Minibinder variants against an archaeal winged helix-turn-helix transcriptional regulator

Target sequence: MLIDALSAMSNEYRIMILESLKEGRKRPQDMEKITGLTRGGLERHLKLLMDSYLVEKETYVEEGRAKVIYYLSLEAKEFFSNLEDLYSEFHKSMVKRRSPEEYKRENIKILSLKIDKVNESLEELERIKENNEIDDREYLNLKVEYVNDLIRYQQELSNL

Starting binder: MEELLKRFESADPKQAEKFLELLYSEYKANGVTEEDIKRIEKSLPKFDRRDRIRFKILIRILKRRL

Folding the sequences together gives this model.
Amino acid sequence: MLIDALSAMSNEYRIMILESLKEGRKRPQDMEKITGLTRGGLERHLKLLMDSYLVEKETYVEEGRAKVIYYLSLEAKEFFSNLEDLYSEFHKSMVKRRSPEEYKRENIKILSLKIDKVNESLEELERIKENNEIDDREYLNLKVEYVNDLIRYQQELSNL
Amino acid sequence: MEELLKRFESADPKQAEKFLELLYSEYKANGVTEEDIKRIEKSLPKFDRRDRIRFKILIRILKRRL
């Protein structure tokens, strides 16, 4: 089962098709433009992706013509999202072990940007409150969320 | 920019947040305009109240940088 999915994804054009479908439903002509394939070539790749349950199609009639639209299955969307998260953690672990100073340097940069964003968001939240554009409950809930984020980021930064 | 805006208009909350964070971090390189901001604001009602307020804050920051 996993090997079948990996085999279906092991092609430049099928990767291009899958990436385009992450953006939303596509017509065949849209994917022809993206991939540069002929309709026949595109349909062959789409069949392989459908046979592996990654892509689905919907057929409908418009002005007397049969039309088709393609999209990622719900299961494929969830699978790809989880796979990206898993690979990101794997990659972080490799960088941490093989290049500790680079890992530390990159994370300091990332955390610093996150802290700056939270501080700027807190400033805008105060302006919205001063302008009476948010009620007290919403203000407190959001402020607590930002402050908690700030504390968490600062703790992560100190642990590097 | 047009392709990125189309993605935002069809995005779920997680994707929308990533898009706004990209604009926040690289707004000069992406050439964001007031028209782009108005288009983004038109898409906000599809989100629940908490996400709308959070995204509104990011949009206000972007507006100040323009």

All structures and binding changes here came from computed predictions of each variant's interface, not from measurements.

Variant 1. p.Lys56Arg/p.Ile61Lys altered binder helix 4, where Lys56 formed a salt bridge with target Glu133 and Ile61 rested on target Glu120 and Ser121. Predicted affinity fell below that of the current lead, at this point the starting binder. The complex could not be modelled reliably. Putting a charge in place of a packed hydrophobic side chain may have been costly, but neither swap was tested alone.

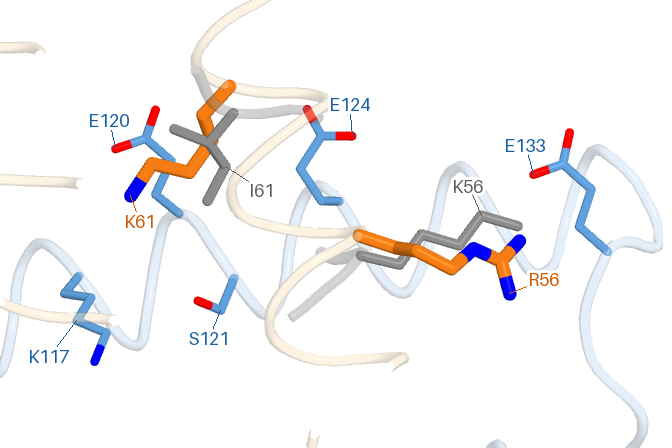
p.Lys56Arg/p.Ile61Lys laid onto the earlier pose near target Glu120, Ser121 and Glu133, with old side chains gray, new ones orange and target residues blue. Only one of the repeated predictions is pictured each time, with dashes for its possible hydrogen bonds; the text counts only contacts that most of the models share.

Variant 2. p.Ile61Asn/p.Arg65His replaced the same isoleucine along with binder Arg65, which paired with target Glu120. The model suggested that these swaps hindered recognition of the target. It gave no dependable pose. Asparagine offers less nonpolar surface and histidine is mostly uncharged, so lost packing, a lost ion pair or both could have been responsible.

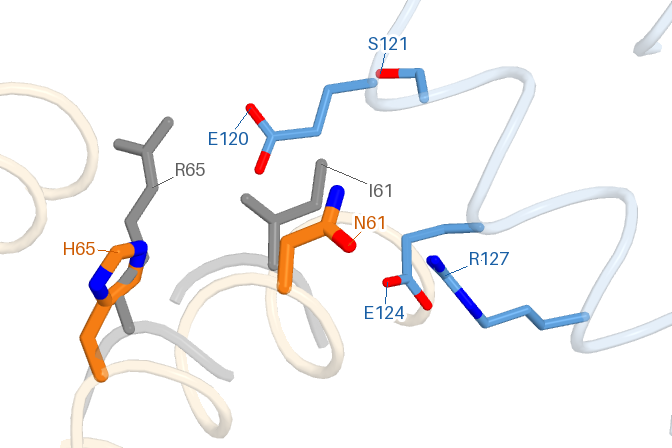
p.Ile61Asn/p.Arg65His laid onto the earlier pose near target Glu120, Ser121 and Glu124.

Variant 3. p.Tyr24Ser removed a ring from binder helix 2 that lay against target Lys117 and hydrogen-bonded to target Glu120. The swap left the predicted interaction about as it was. Serine made no lasting contact with the target, which suggested that the tyrosine contributed little at this stage. The lead was unchanged.

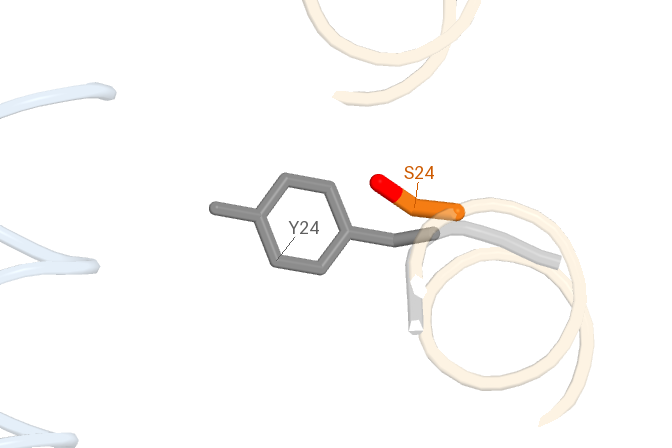
p.Tyr24Ser with the old binder laid onto the new pose and no target residue near enough to draw.

Variant 4. p.Ile57Trp enlarged a helix 4 residue nestled among target Ser121, Glu124, Leu125, Ile128 and Tyr146. Interaction with the target was predicted to be disfavoured. The resulting pose was uncertain, but an indole ring was plausibly too bulky for this largely hydrophobic hollow.

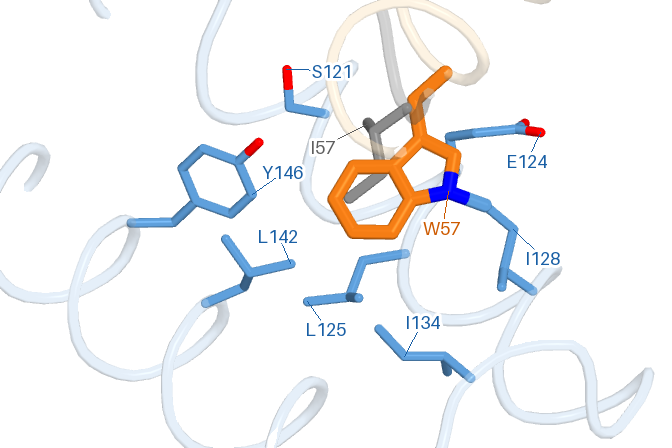
p.Ile57Trp among target Ser121, Leu125, Ile128 and Tyr146.

Variant 5. p.Arg60His changed a helix 4 arginine that lay on target Glu124 and Ile128 and formed salt bridges with Glu124 and Glu133. Computed binding came out roughly at parity with the current lead, which was kept. Histidine packed and hydrogen-bonded with target Glu124. Binder Arg64 switched its salt bridge from target Glu124 to Glu123, while binder Lys56 and Ile53 lost touch with target Glu133 and Glu138, respectively. The new bonds may have offset the losses.

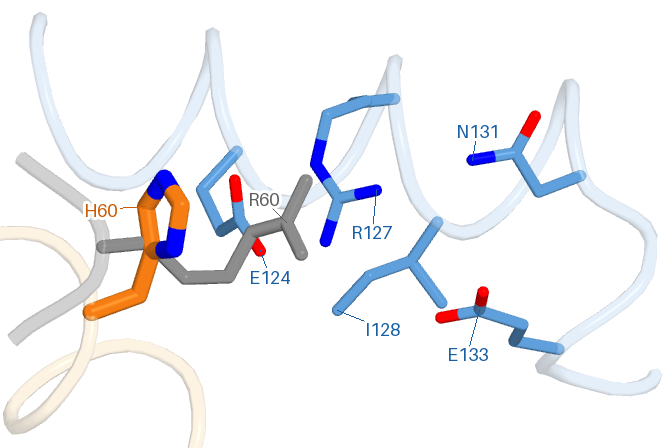
p.Arg60His beside target Glu124, Ile128 and Glu133.

Variant 6. p.Ile53Met/p.Leu58Met changed helix 4 at Ile53, which sat against target Ile134 and Glu138, and at Leu58, which only grazed target Lys117 and Ser121. Predicted affinity stood about level with the current lead's. No trustworthy pose emerged, so this was weak evidence that flexible methionines suited either site, and they were not adopted.

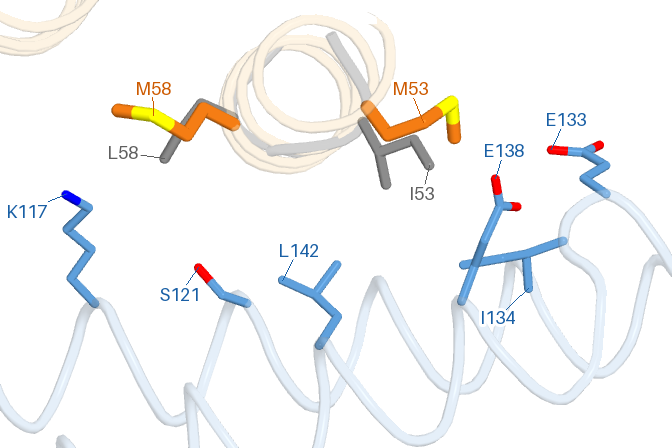
p.Ile53Met/p.Leu58Met laid onto the earlier pose near target Lys117, Ser121, Ile134 and Glu138.

Variant 7. p.Glu21Trp/p.Arg64Trp replaced Glu21 in binder helix 2, which packed and paired with target Lys117, and Arg64 in helix 4, which paired with target Glu124 while lying against the like-charged Arg127. In the model, the swaps impaired recognition of the target. The binder could not be placed with confidence. Added bulk or lost salt bridges could account for this, and the two sites could not be separated.

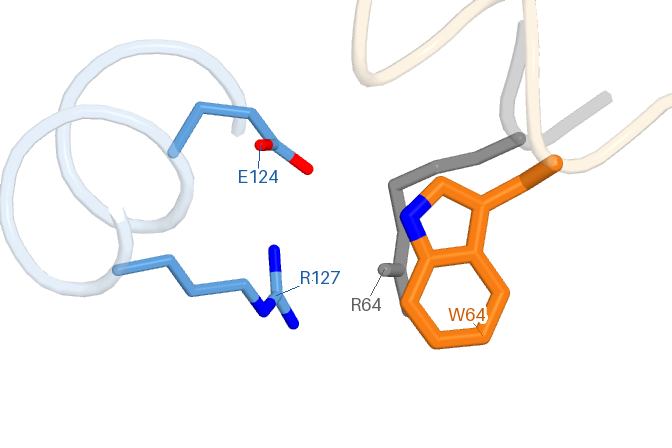
The p.Arg64Trp swap laid onto the earlier pose beside target Glu124 and Arg127.

Variant 8. p.Lys6Arg changed a lysine in binder helix 1 that had no stable contact with the target. It greatly strengthened the predicted interaction, and the variant became the current lead. Arg6 packed against target Glu23 and formed a salt bridge with it, despite the nearby positive charge of target Lys26. Binder Lys18 also paired with target Glu84 and binder Lys28 settled on target Leu113, while binder Ile53 left target Glu138. Arginine's longer reach and broad guanidinium group may have anchored helix 1, helping the other contacts form.

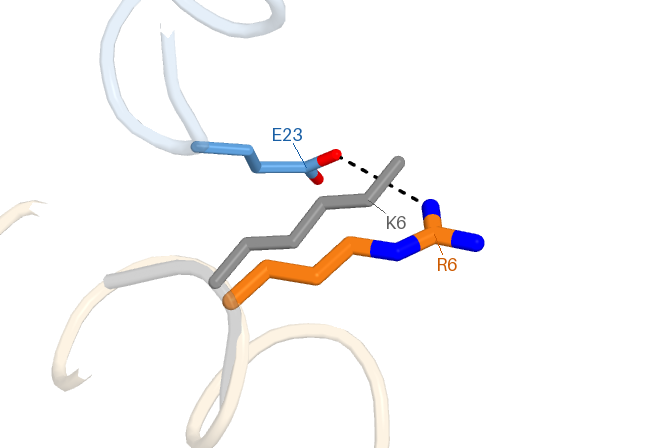
p.Lys6Arg beside target Glu23, with the old binder laid onto the new pose.

Variant 9. p.Arg60Gln returned to the binder arginine that packed on target Glu124 and Ile128 and paired with Glu124 and Glu133. The interaction was computed to be strongly disfavoured. Glutamine kept only the packing on target Glu124. Farther away, binder Arg6 lost its salt bridge to target Glu23, binder Lys18 moved from target Glu84 to Asp85, and binder Lys14 also paired with Asp85. Charge loss alone was an incomplete explanation, since histidine had been tolerated in the earlier lead. Glutamine's lack of a hydrogen bond, or the wider rearrangement, may have mattered.

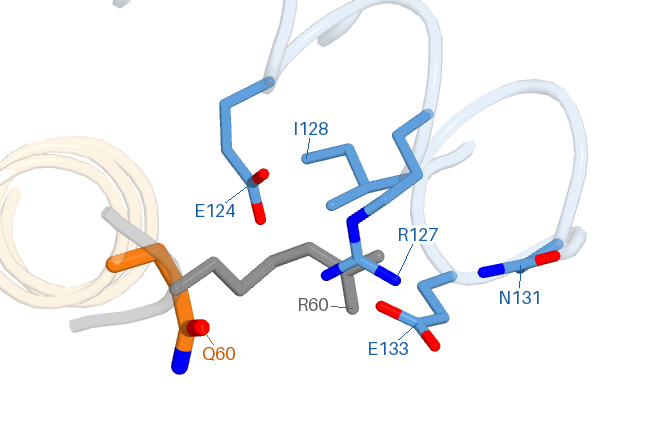
p.Arg60Gln beside target Glu124, Ile128 and Glu133.

Variant 10. p.Glu21Phe put an aromatic ring in place of the helix 2 glutamate that packed and paired with target Lys117. The result was a gain in predicted binding, and the swap was carried forward. Phe21 lay on target Leu113 and Lys114, and binder Arg64 gained packing on target Glu124. Covering a leucine and the nonpolar stem of a lysine was probably worth more than the former salt bridge.

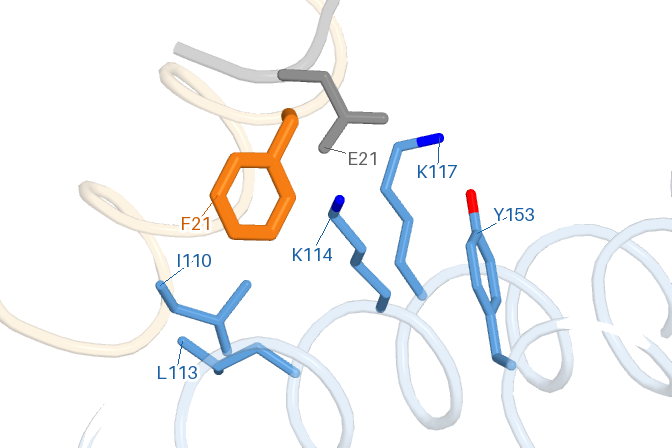
p.Glu21Phe near target Leu113, Lys114 and Lys117.

Variant 11. p.Asp12Leu changed a residue in the binder loop after helix 1 that made no persistent target contact. Predicted affinity rose above that of the current lead, which this variant replaced. Leu12 packed on target Lys77 and Glu78. Binder Arg7 gained packing on target Lys22 and a salt bridge to Glu84, and binder Gln15 hydrogen-bonded to target Ser81. Leucine likely suited the carbon stems of the charged residues, whereas aspartate may have been repelled by target Glu78.

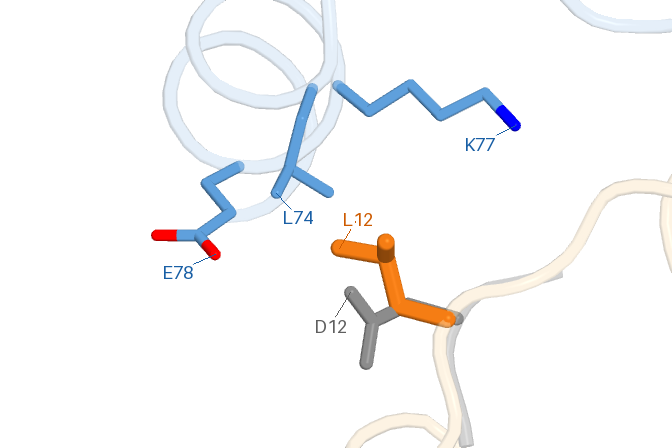
p.Asp12Leu near target Leu74, Lys77 and Glu78.

Variant 12. p.Gln15Met replaced the binder loop glutamine that hydrogen-bonded to target Ser81. The model suggested little effect on recognition, and the lead stayed. Methionine leaned on target Lys77 instead. Binder Lys18 picked up target Ser81 and Asp85, and binder Lys14 packed on target Glu78, which may have compensated for the lost bond.

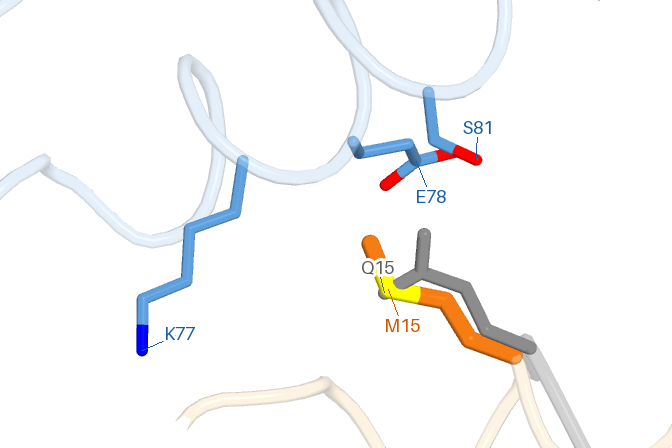
p.Gln15Met near target Lys77, Glu78 and Ser81.

Variant 13. p.Arg50Lys shortened a helix 4 side chain that formed a salt bridge with target Glu145. The swap left the modelled interaction essentially alone and was not retained. Lysine made the same bridge, while binder Arg7 traded target Glu84 for Glu19. Either positive side chain appeared adequate at position 50.

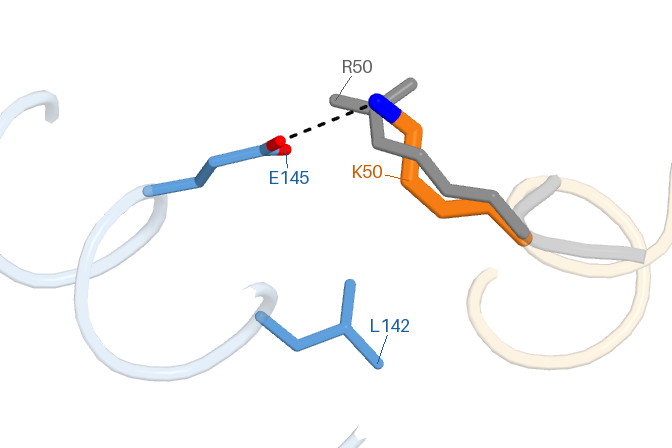
p.Arg50Lys near target Leu142 and Glu145.

Variant 14. p.Glu3Lys/p.Gln15Glu reversed the charge of Glu3 in binder helix 1, close to the like-charged target Glu23, and added a charge at binder Gln15, the partner of target Ser81. Interaction with the target was predicted to be favoured, and both swaps entered the current lead. Lys3 packed on target Glu23, Glu15 kept the hydrogen bond to target Ser81 despite lying near Glu84, and binder Lys18 gained a salt bridge to target Asp85. Relief of repulsion at target Glu23 was a plausible cause, but neither swap could be credited individually.

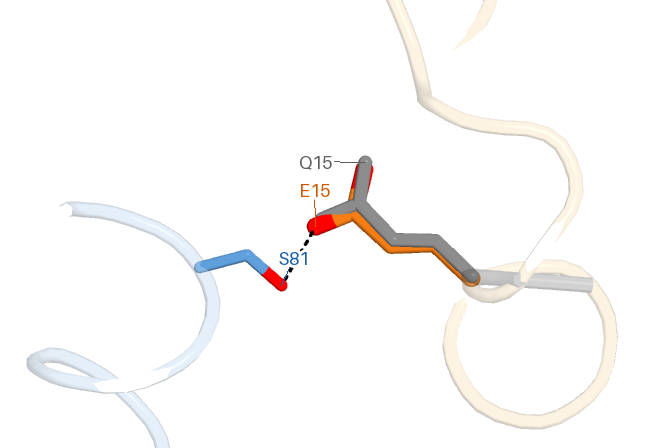
The p.Gln15Glu swap beside target Ser81.

Variant 15. p.Tyr24Arg replaced the helix 2 tyrosine, which by now covered target Asp116, Lys117 and Glu120 and hydrogen-bonded to Glu120. The outcome was a large loss of predicted binding relative to the current lead. Arginine paired with target Glu120 and packed on Lys117, and helix 4 gained some packing, but binder Lys18 lost target Asp85 and binder Lys28 lost target Leu113. Serine had been tolerated earlier, so either the ring had grown more important or a positive charge beside target Lys117 was itself unsettling.

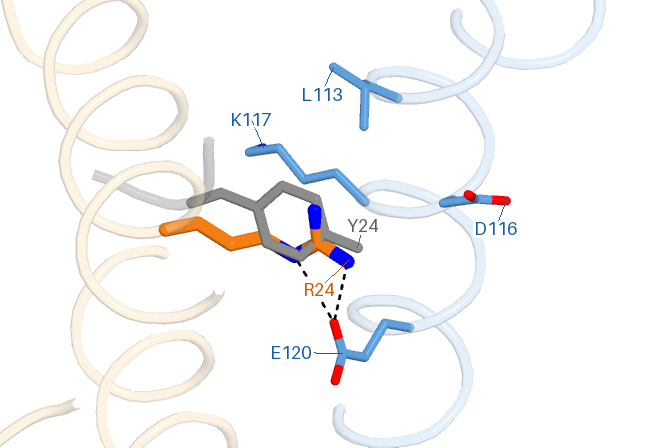
p.Tyr24Arg near target Asp116, Lys117 and Glu120.

Variant 16. p.Ile53Leu moved the branch point of a helix 4 side chain that now rested on target Leu142. Predicted affinity stayed close to the current lead's, and isoleucine was kept. Leucine still touched target Leu142 and also reached Glu138. This site seemed to accept either aliphatic shape.

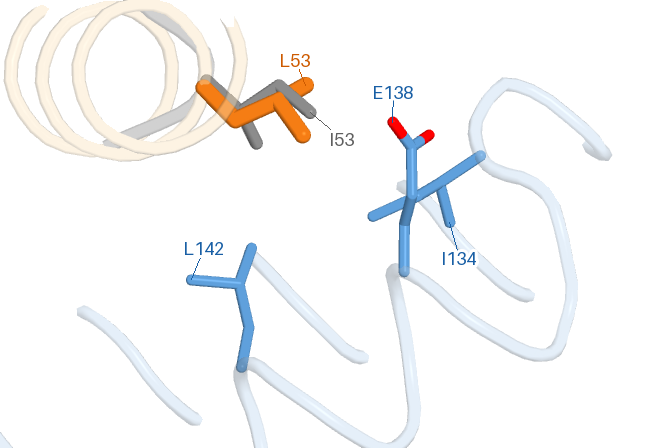
p.Ile53Leu near target Ile134, Glu138 and Leu142.

Variant 17. p.Phe21Trp enlarged the helix 2 ring lying on target Leu113 and Lys114. The model indicated poorer recognition of the target, so phenylalanine stayed. Tryptophan kept those contacts and added target Lys117, but neighbouring binder Tyr24 lost its packing on target Asp116. Binder Arg7 shifted from target Glu84 to Glu19, binder Lys14 shifted from target Glu78 to Asp85, and binder Leu12 reached target Leu74. The larger ring may have nudged the binder out of its preferred seating.

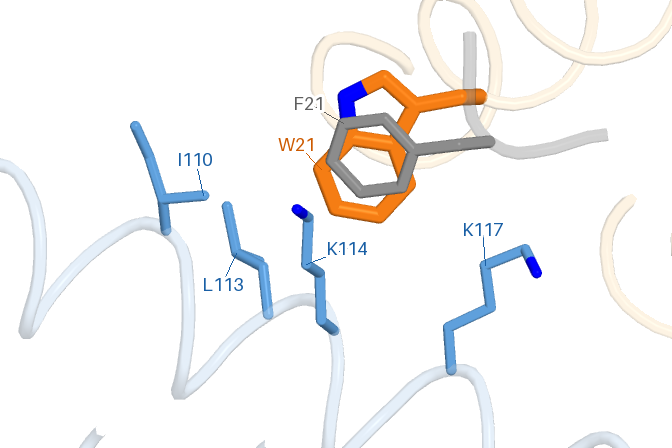
p.Phe21Trp near target Leu113, Lys114 and Lys117.

Variant 18. p.Arg7Ser/p.Glu17Val changed Arg7 in binder helix 1, which paired with target Glu84 and packed on Glu23 and the like-charged Lys22, together with Glu17 in helix 2, which only brushed target Tyr153. The swaps sharply weakened the predicted interaction. No reliable pose was obtained. Losing the well-connected arginine was a likely factor, though valine, which is poorly suited to helices, could also have contributed.

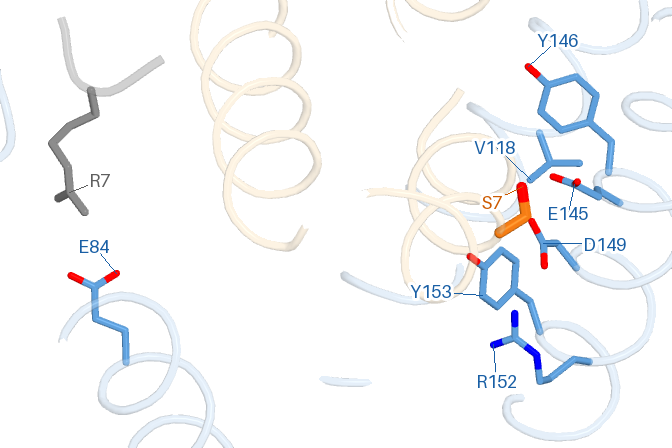
The p.Arg7Ser swap laid onto the earlier pose, with target residues including Glu84 and Tyr153.

Variant 19. p.Ile57Leu reshaped the helix 4 residue seated against target Ser121, Leu125, Ile128 and Tyr146. The predicted interaction was largely unaffected, and the lead did not change. Leucine held on to target Leu125, Ile128 and Tyr146 and exchanged Ser121 for Glu124. Taken with the tryptophan result, this suggested that size mattered more here than branching.

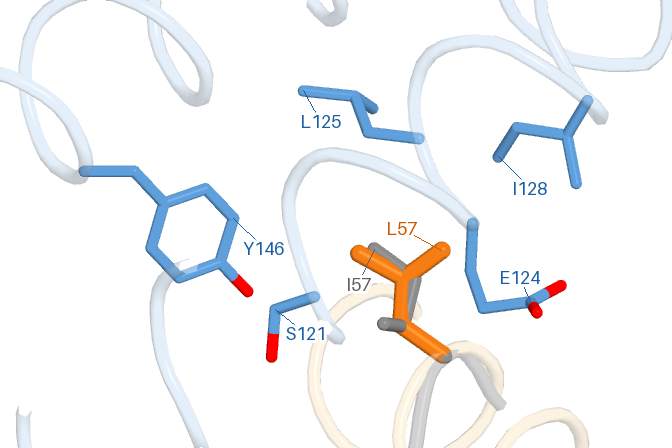
p.Ile57Leu among target Ser121, Glu124, Leu125, Ile128 and Tyr146.

The best design overall was variant 14, which carried p.Glu3Lys/p.Lys6Arg/p.Asp12Leu/p.Gln15Glu/p.Glu21Phe. It was predicted to bind far better than the starting binder, with a confidently modelled interface.

Final binder: MEKLLRRFESALPKEAEKFLFLLYSEYKANGVTEEDIKRIEKSLPKFDRRDRIRFKILIRILKRRL

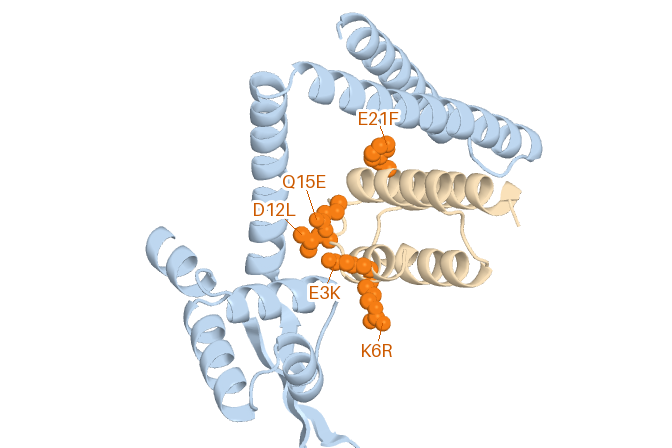
The whole final complex, with the target pale blue, the binder pale orange and side chains that differ from the start as orange spheres.

The predictions favoured a binder that set positive side chains against the target's acidic residues and medium-sized hydrophobic ones against its nonpolar patches. In binder helix 1, this meant arginine at position 6 by target Glu23, accompanied by Lys3 and by Arg7, which also reached target Glu84. The following loop and helix 2 did best with leucine at 12 on target Lys77 and Glu78 and phenylalanine at 21 on target Leu113 and Lys114. They also kept Tyr24 over target Asp116, Lys117 and Glu120, and Lys18 paired with target Glu84 and Asp85.

On binder helix 4, the predictions supported isoleucine or leucine at 57 against target Leu125, Ile128 and Tyr146, and at 53 against target Leu142. Binder Ile61 stayed on target Glu120 and Ser121, although it was never swapped alone. Binder Arg49, Arg60, Arg64 and either arginine or lysine at 50 supplied salt bridges to the surrounding target glutamates. The swaps to avoid, on these predictions, were tryptophan at binder positions 21 or 57, glutamine at 60 and arginine at 24, and less certainly a polar residue at 61 or removal of Arg7.